Designing a minibinder against RWD domain-containing protein 2B

The target was RWD domain-containing protein 2B from Auxenochlorella protothecoides.

Target sequence: MCCRLFWFHHIKSLTKRKVIVQEAKNLEVYPLRIGGFSKPGFPGVIVAEGSLAALEGYTATLRALRWSAMAVRGEEAGGLTRRLPLPLREVAGEGMGELASLCRGAGVEALFLSALKLPTV

Starting binder sequence: MEFYDNNGERYTSEEVIEYLFRFAEKELKKRKEGEKKREYLKRKARKILERMSDEELFYAFRTVLSQ

Modelled complex:
């Protein structure tokens, strides 16, 4: 399993927010599954988990959409076990704090902090 | 890399890919989706499976066999 963090200037379009979640649901057939979290707003952040092959397909789908800015800011080659929930879901708010708490609970806090250039103390 | 089922039978990587594809096909049949969407997802599943490493295939195979 690999974990990939996507950074966006913003994620506001309802259509794009639906694609983010629906594409992960379309891939919710094992071994295609994409798990993780999506935080809309400014900035937009997606933390996605899956096989490298599945993540490359998911990344390609996201890049095909029009964004003000989009970057893969972090990637963590993973072990054999999933750490993020299935399927990828949108978090309830636009605050970074909830996403940070979810990443900490899942064991991907280091990726989250480093990719977003946040203090690691 | 050598793959084995629960009965100890040996599989090649190509046979594991086919097994996982048939499993995915069976799971997609349980969903009430249109035929165009089902065929799209089947094609995408095969493309992803064919790009998986032997390590990823091994883990996926063991996971499916434990179902």
């Amino acid at each position: 399993m690999c974990c990939r963090l996507f950074w966006f200037h913003h994620i506001k379009s309802l259509t794009k927010r639906k694609v983010i979640v629906q594409e992960a649901k379309n891939l919710e057939v094992y071994p295609l599954r994409i798990g993780g979290f999506s935080k809309p707003g400014f900035p937009g952040v997606i933390v996605a988990e899956g096989s490298l092959a599945a993540l490359e397909g998911y990344t390609a789908t996201l890049r095909a959409l029009r964004w003000s800015a989009m970057a893969v800011r972090g990637e963590e080659a993973g072990g054999l076990t999933r750490r993020l929930p299935l399927p990828l879901r949108e978090v309830a708010g636009e605050g970074m704090g909830e996403l940070a708490s979810l990443c900490r609970g899942a064991g991907v806090e280091a990726l989250f902090l480093s990719a977003l250039k946040l203090p690691t103390v | 890399m050598e793959f084995y089922d629960n009965n100890g039978e040996r599989y090649t990587s190509e046979e594991v890919i086919e097994y996982l594809f048939r499993f995915a096909e069976k799971e997609l049949k349980k969903r009430k989706e249109g035929e165009k969407k089902r065929e799209y997802l089947k094609r995408k599943a095969r493309k992803i499976l064919e790009r998986m490493s032997d390590e990823e295939l091994f883990y996926a195979f063991r996971t499916v066999l434990s179902q």

Every structure and every statement about binding here comes from computation, not experiment.

The first mutant, R51N in the binder's second helix, left predicted binding about the same. Neither the starting design nor the mutant could be placed reliably on the target, so there were no dependable contacts to compare between the long, charged arginine and the short, neutral asparagine. The starting design remained the parent sequence.

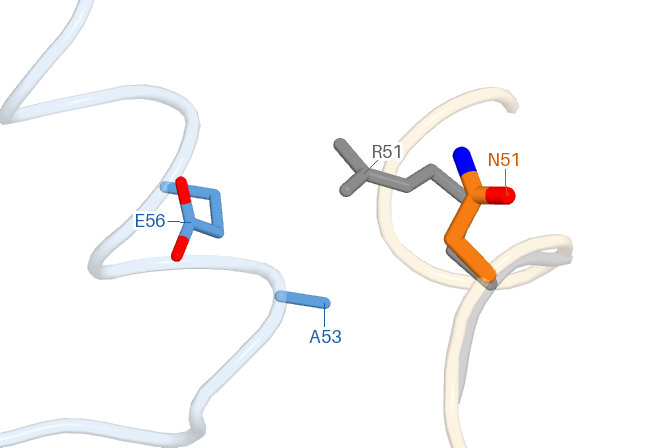
R51N near target Ala53 and Glu56, with the old side chain in gray, the new one in orange and target residues in blue. Here and below, any dashes link polar atoms that lie close in one sampled model; some don't hold up in repeat predictions, and the text doesn't count them.

With F23Y/L28F, both in the first helix, predicted binding was far stronger. The binder now had a defined position, in which Phe28 lay against target Val29 and Tyr23 grazed target Val29 and Tyr30. A broad aromatic ring plausibly suited the nonpolar valine in this target loop, although the two mutations were not tested apart. This mutant became the parent sequence.

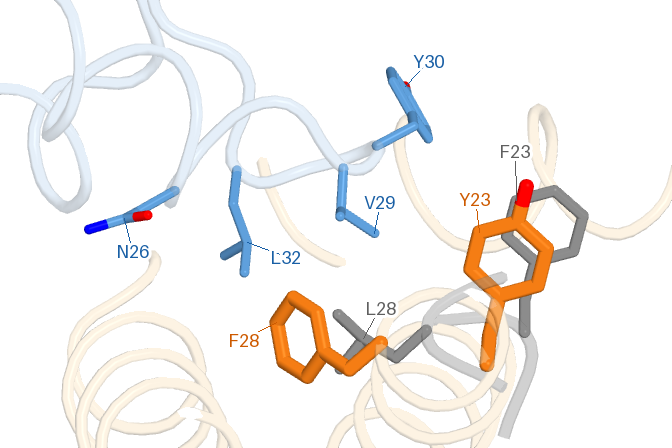
F23Y/L28F with target Asn26, Val29, Tyr30 and Leu32.

M52F, in the loop between the second and third helices, was expected to reduce affinity sharply. Binder Met52 had rested on target Pro31 and Ala53, whereas the mutant had no reliable placement. Both side chains are hydrophobic, but a rigid ring may have been harder for this parent sequence to accommodate than a flexible methionine. The mutation was dropped.

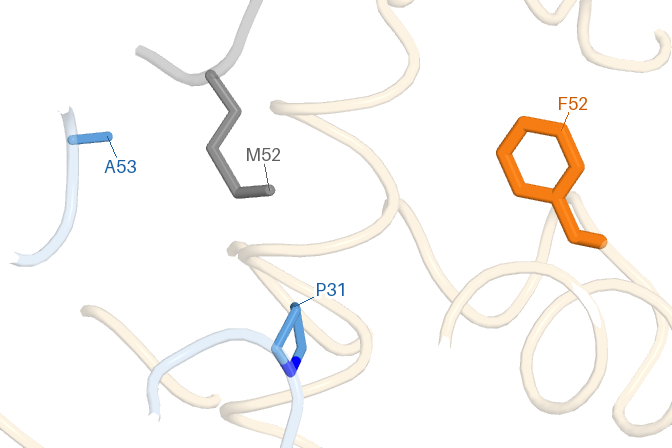
M52F overlaid on the parent sequence's pose, with target Pro31 and Ala53.

E27R/L49I made little difference to predicted binding. In the first helix, Arg27 leaned on target Val29 as Glu27 had, suggesting that this contact used the side chain's carbon stem more than its charge. In the second helix, Leu49 had touched target Pro31 and Leu32, while Ile49 kept only Leu32. The parent sequence stayed as it was.

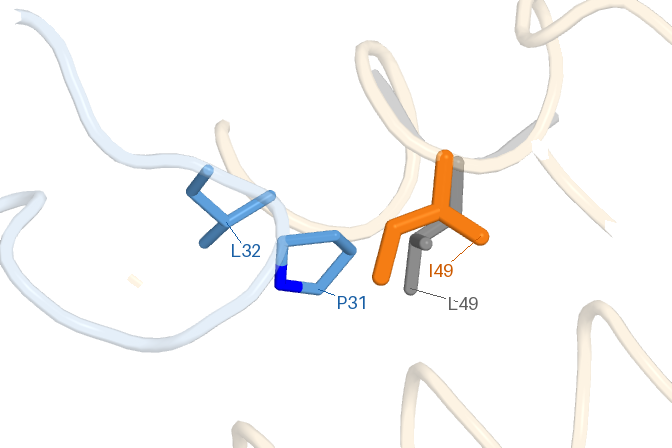
L49I with target Pro31 and Leu32.

Predicted binding was weaker for R31K, in the loop after the first helix. Binder Arg31 had donated a hydrogen bond to the backbone of target Glu28, and Lys31 bonded to the backbone of target Lys25 instead. Since the positive charge was preserved, the reach and shape of arginine's guanidinium group probably mattered. Arg31 was retained.

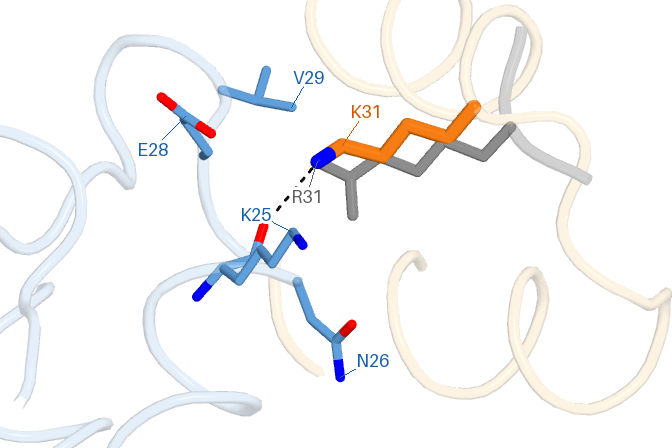
R31K with target Lys25, Asn26, Glu28 and Val29.

A24V, in the first helix, was expected to enhance affinity greatly. Binder Ala24 had only just reached target Val29, but Val24 fitted against both Val29 and Leu32 of the target. The two added methyl groups appeared to fill a gap beside these nonpolar residues, a common way to bury more hydrophobic surface. The mutation was carried into the parent sequence.

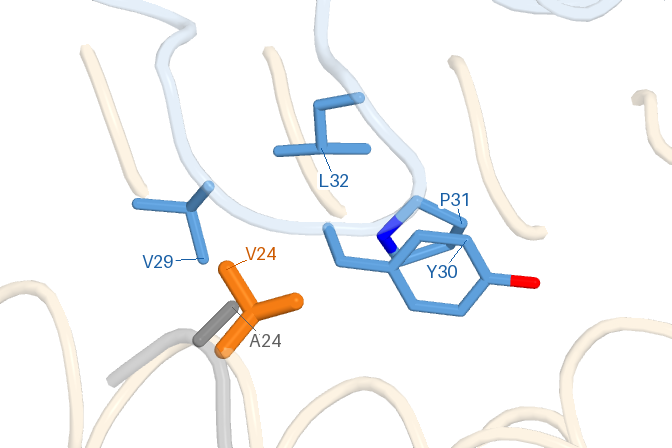
A24V with target Val29, Tyr30, Pro31 and Leu32.

L41I, in the second helix, was expected to hurt binding badly. Both isomers lay against target Asn26, but binder Arg31 lost a hydrogen bond to the backbone of that residue and gained one to the backbone of target Lys25. Branching closer to the main chain may have disturbed the local fit, though these modest changes did not explain so large an effect. The mutant was set aside.

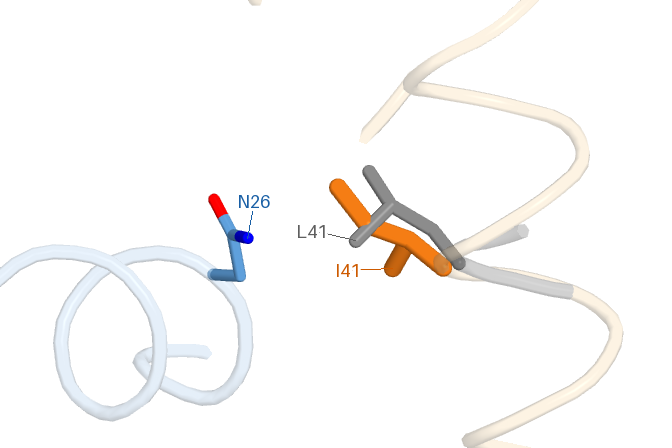
L41I with target Asn26.

L41N/A45F/I48Y, all in the second helix, gave far weaker predicted binding. Binder Leu41 had contacted target Asn26, Ala45 had grazed target Leu32, and Ile48 had nestled among target Leu27, Leu32, Ala53 and Ala54. The mutant had no dependable bound position. Two new aromatic rings may have crowded this surface, but no single mutation could be blamed, and the parent sequence was unchanged.

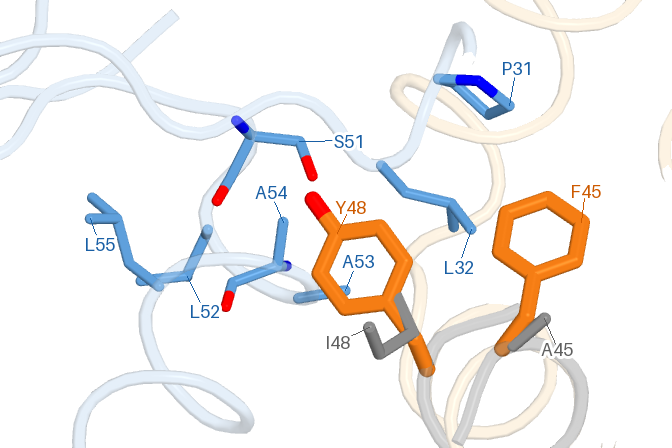
A45F/I48Y overlaid on the parent sequence's pose, with target Pro31, Leu32 and Ser51 through Leu55.

For E27Y/R31K, predicted binding was much weaker. Binder Tyr27 kept the contact that Glu27 had made with target Val29, and it added both packing and a backbone hydrogen bond at target Glu28. However, Arg31 had bonded to the backbone of target Asn26 and Glu28, whereas Lys31 merely brushed target Lys25 and Asn26. Binder Lys44, Ile48 and Leu49 also lost their packing against target Gly57, Leu27 and Pro31, respectively. The local gains apparently could not offset these wider losses, and neither mutation was kept.

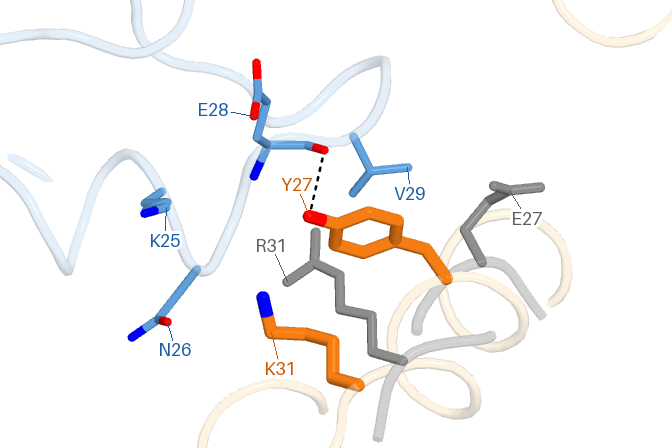
E27Y/R31K with target Lys25, Asn26, Glu28 and Val29.

E9K/K37Q/L41N was expected to help binding. Binder position 9, in a loop, had no consistent target contact before or after. In the second helix, Gln37 only grazed target Asn26, to which Lys37 had hydrogen bonded, and Asn41 lay against that residue as Leu41 had. Elsewhere, binder Arg31 gained a bond to the backbone of target Lys25, Tyr40 gained packing against target Glu23, and Ile48 lost contact with target Leu27.

A polar amide at position 41 may have suited the target's asparagine and let neighboring side chains settle, but the credit belonged to the three mutations together. Asn41 was at least acceptable here, which cast more suspicion on A45F and I48Y in the earlier mutant. All three new mutations entered the parent sequence.

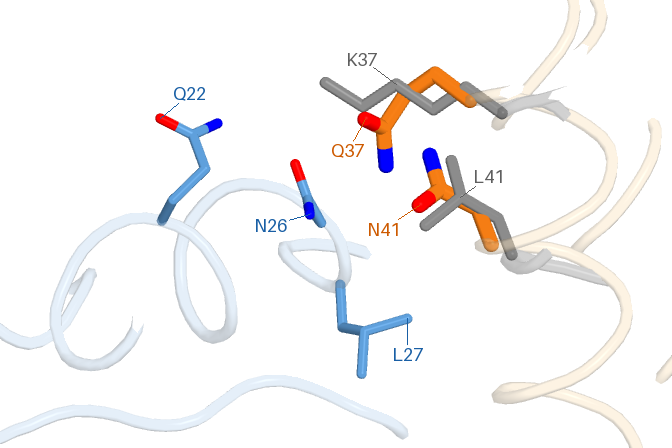
K37Q/L41N with target Gln22, Asn26 and Leu27.

R31K/T63E was expected to reduce affinity. Binder Arg31 had bonded to the backbone of target Lys25, Asn26 and Glu28, while Lys31 only lay against target Glu28 and Val29. In the third helix, Glu63 still touched target Tyr30 but lacked the hydrogen bond that Thr63 had made to it. A new contact between binder Phe28 and target Leu27 did not appear to compensate. Every mutant containing R31K had now fared worse than its parent sequence, consistent with a need for arginine's multiple donors. This one was also discarded.

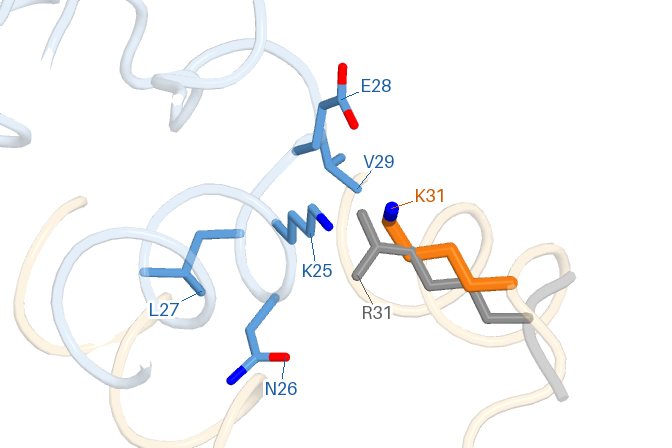
R31K with target Lys25 through Val29.

Predicted binding became far weaker with F28Q/Q37N/L49Y, and the binder could no longer be positioned with confidence. Phe28 had covered target Val29, Gln37 had lightly touched target Asn26, and Leu49 had sat against target Pro31 and Leu32. Making position 28 polar and position 49 bulkier could each have spoiled hydrophobic packing, but the effects were not separated. The parent sequence was retained.

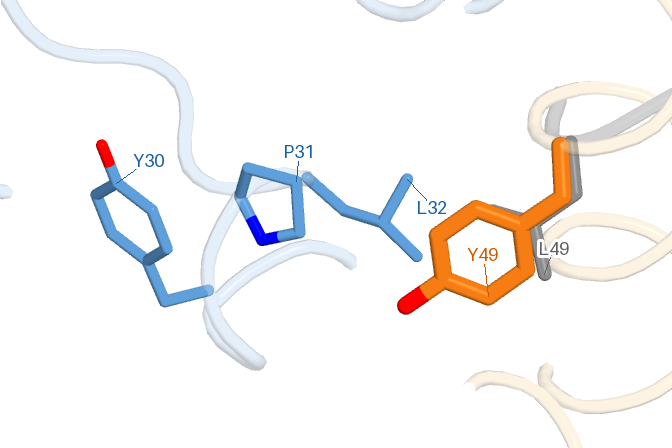
L49Y with target Tyr30, Pro31 and Leu32.

V24I/K44P/E56Y was expected to hurt binding severely, and it yielded no reliable complex. Binder Val24 had fitted against target Val29 and Leu32. Lys44, in the second helix, had formed a salt bridge with target Glu23, lain along target Leu27, and hydrogen bonded to target Thr61 and the backbone of target Gly57. Glu56, in the third helix, had bonded to the backbone of target Leu52 and Ala53. Proline lacks lysine's charge and tends to break helices, making it a likely contributor, though the larger residues at positions 24 and 56 may also have interfered. None was carried forward.

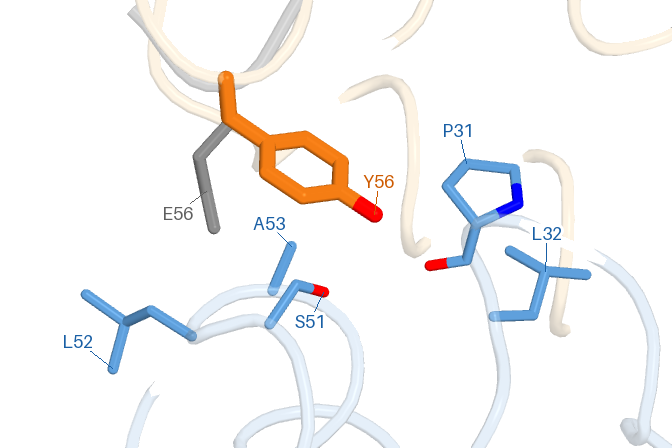
E56Y overlaid on the parent sequence's pose, with target Pro31, Leu32, Ser51, Leu52 and Ala53.

E14K/Y59E left predicted affinity essentially unchanged. Binder position 14, in the first helix, had no persistent target contact with either charge. In the third helix, Tyr59 had rested on target Leu80, while Glu59 only skimmed target Tyr30 and Leu80. The aromatic contact therefore seemed to contribute little. The parent sequence stayed the same.

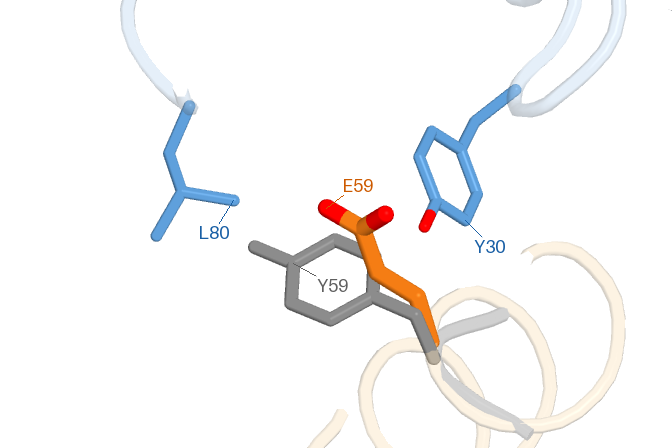
Y59E with target Tyr30 and Leu80.

M52F/Y59E was expected neither to help nor to hurt appreciably. Binder Phe52 contacted target Pro31 and Ala53 just as Met52 had, and Glu59 again exchanged packing against target Leu80 for light contact with Tyr30 and Leu80. M52F alone had been very damaging in an earlier parent sequence, so its effect depended on context. The mutations accepted since then may have steadied the interface, or Y59E may have helped accommodate the ring. The pair was not adopted.

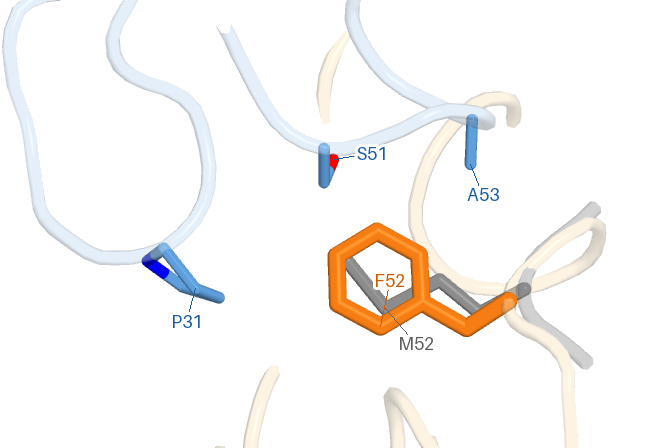
M52F with target Pro31, Ser51 and Ala53.

With Y40W/N41D/R51P, all in the second helix, predicted binding was far weaker, and no trustworthy placement emerged. Binder Tyr40 had packed against and hydrogen bonded to target Glu23, Asn41 had contacted target Asn26, and Arg51 had only grazed target Ala53 and Glu56. Tryptophan removed the tyrosine hydroxyl, aspartate added negative charge near an acidic target residue, and proline may have distorted the helix. Any of these could have contributed, and the mutant was rejected.

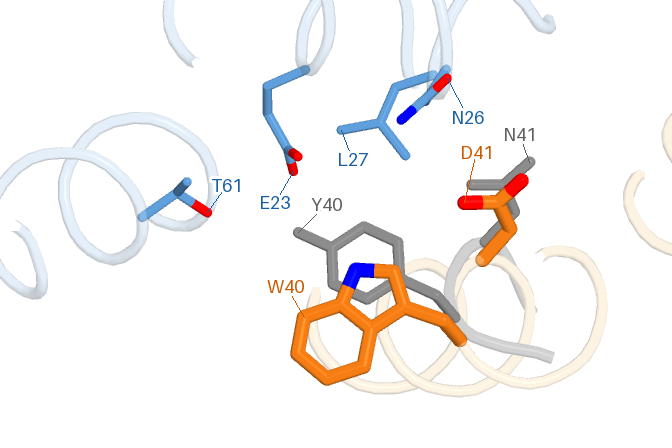
Y40W/N41D with target Glu23, Asn26, Leu27 and Thr61.

The best design overall carried E9K/F23Y/A24V/L28F/K37Q/L41N. Its predicted binding was far stronger than that of the starting design, and its interface was modelled with confidence.

Final binder sequence: MEFYDNNGKRYTSEEVIEYLFRYVEKEFKKRKEGEKQREYNKRKARKILERMSDEELFYAFRTVLSQ

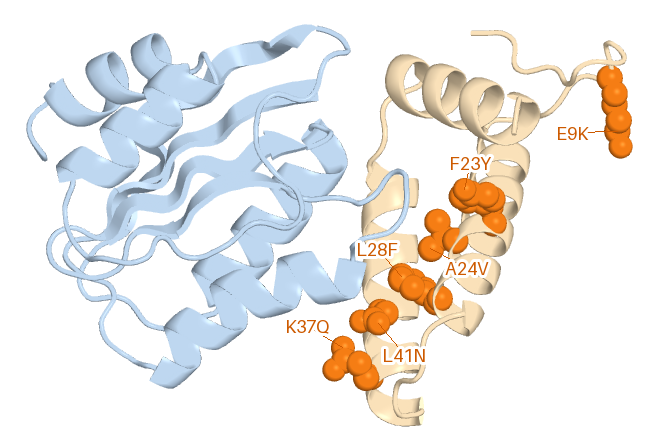
The final complex, with the target in pale blue, the binder in pale orange and side chains that differ from the start as orange spheres.

Taken together, the predictions favored a binder that covered the target loop from Val29 to Leu32 with closely fitting nonpolar side chains. Valine at binder position 24 had the clearest support, and Phe28 was favored together with Tyr23. Binder Ile48, Leu49 and Met52 extended this surface across target Pro31, Leu32, Ala53 and Ala54, while binder Ala60, Thr63 and Val64 met target Tyr30, with the threonine adding a hydrogen bond.

Around that core, the predictions favored well-placed polar groups, especially arginine at binder position 31 to bond with the backbone of target Lys25, Asn26 and Glu28. The best model also set binder Tyr40 and Lys44 against target Glu23, Asn41 against target Asn26, and binder Glu56 against the backbone of target Leu52 and Ala53, although the evidence for these residues came from combined mutations. Binder positions 14 and 59 appeared tolerant, and position 52 accepted phenylalanine in only one setting. The predictions argued against lysine at 31 and isoleucine at 41 and, less certainly, against prolines in the second helix, aromatic bulk at 45, 48 and 49, and a polar residue at 28.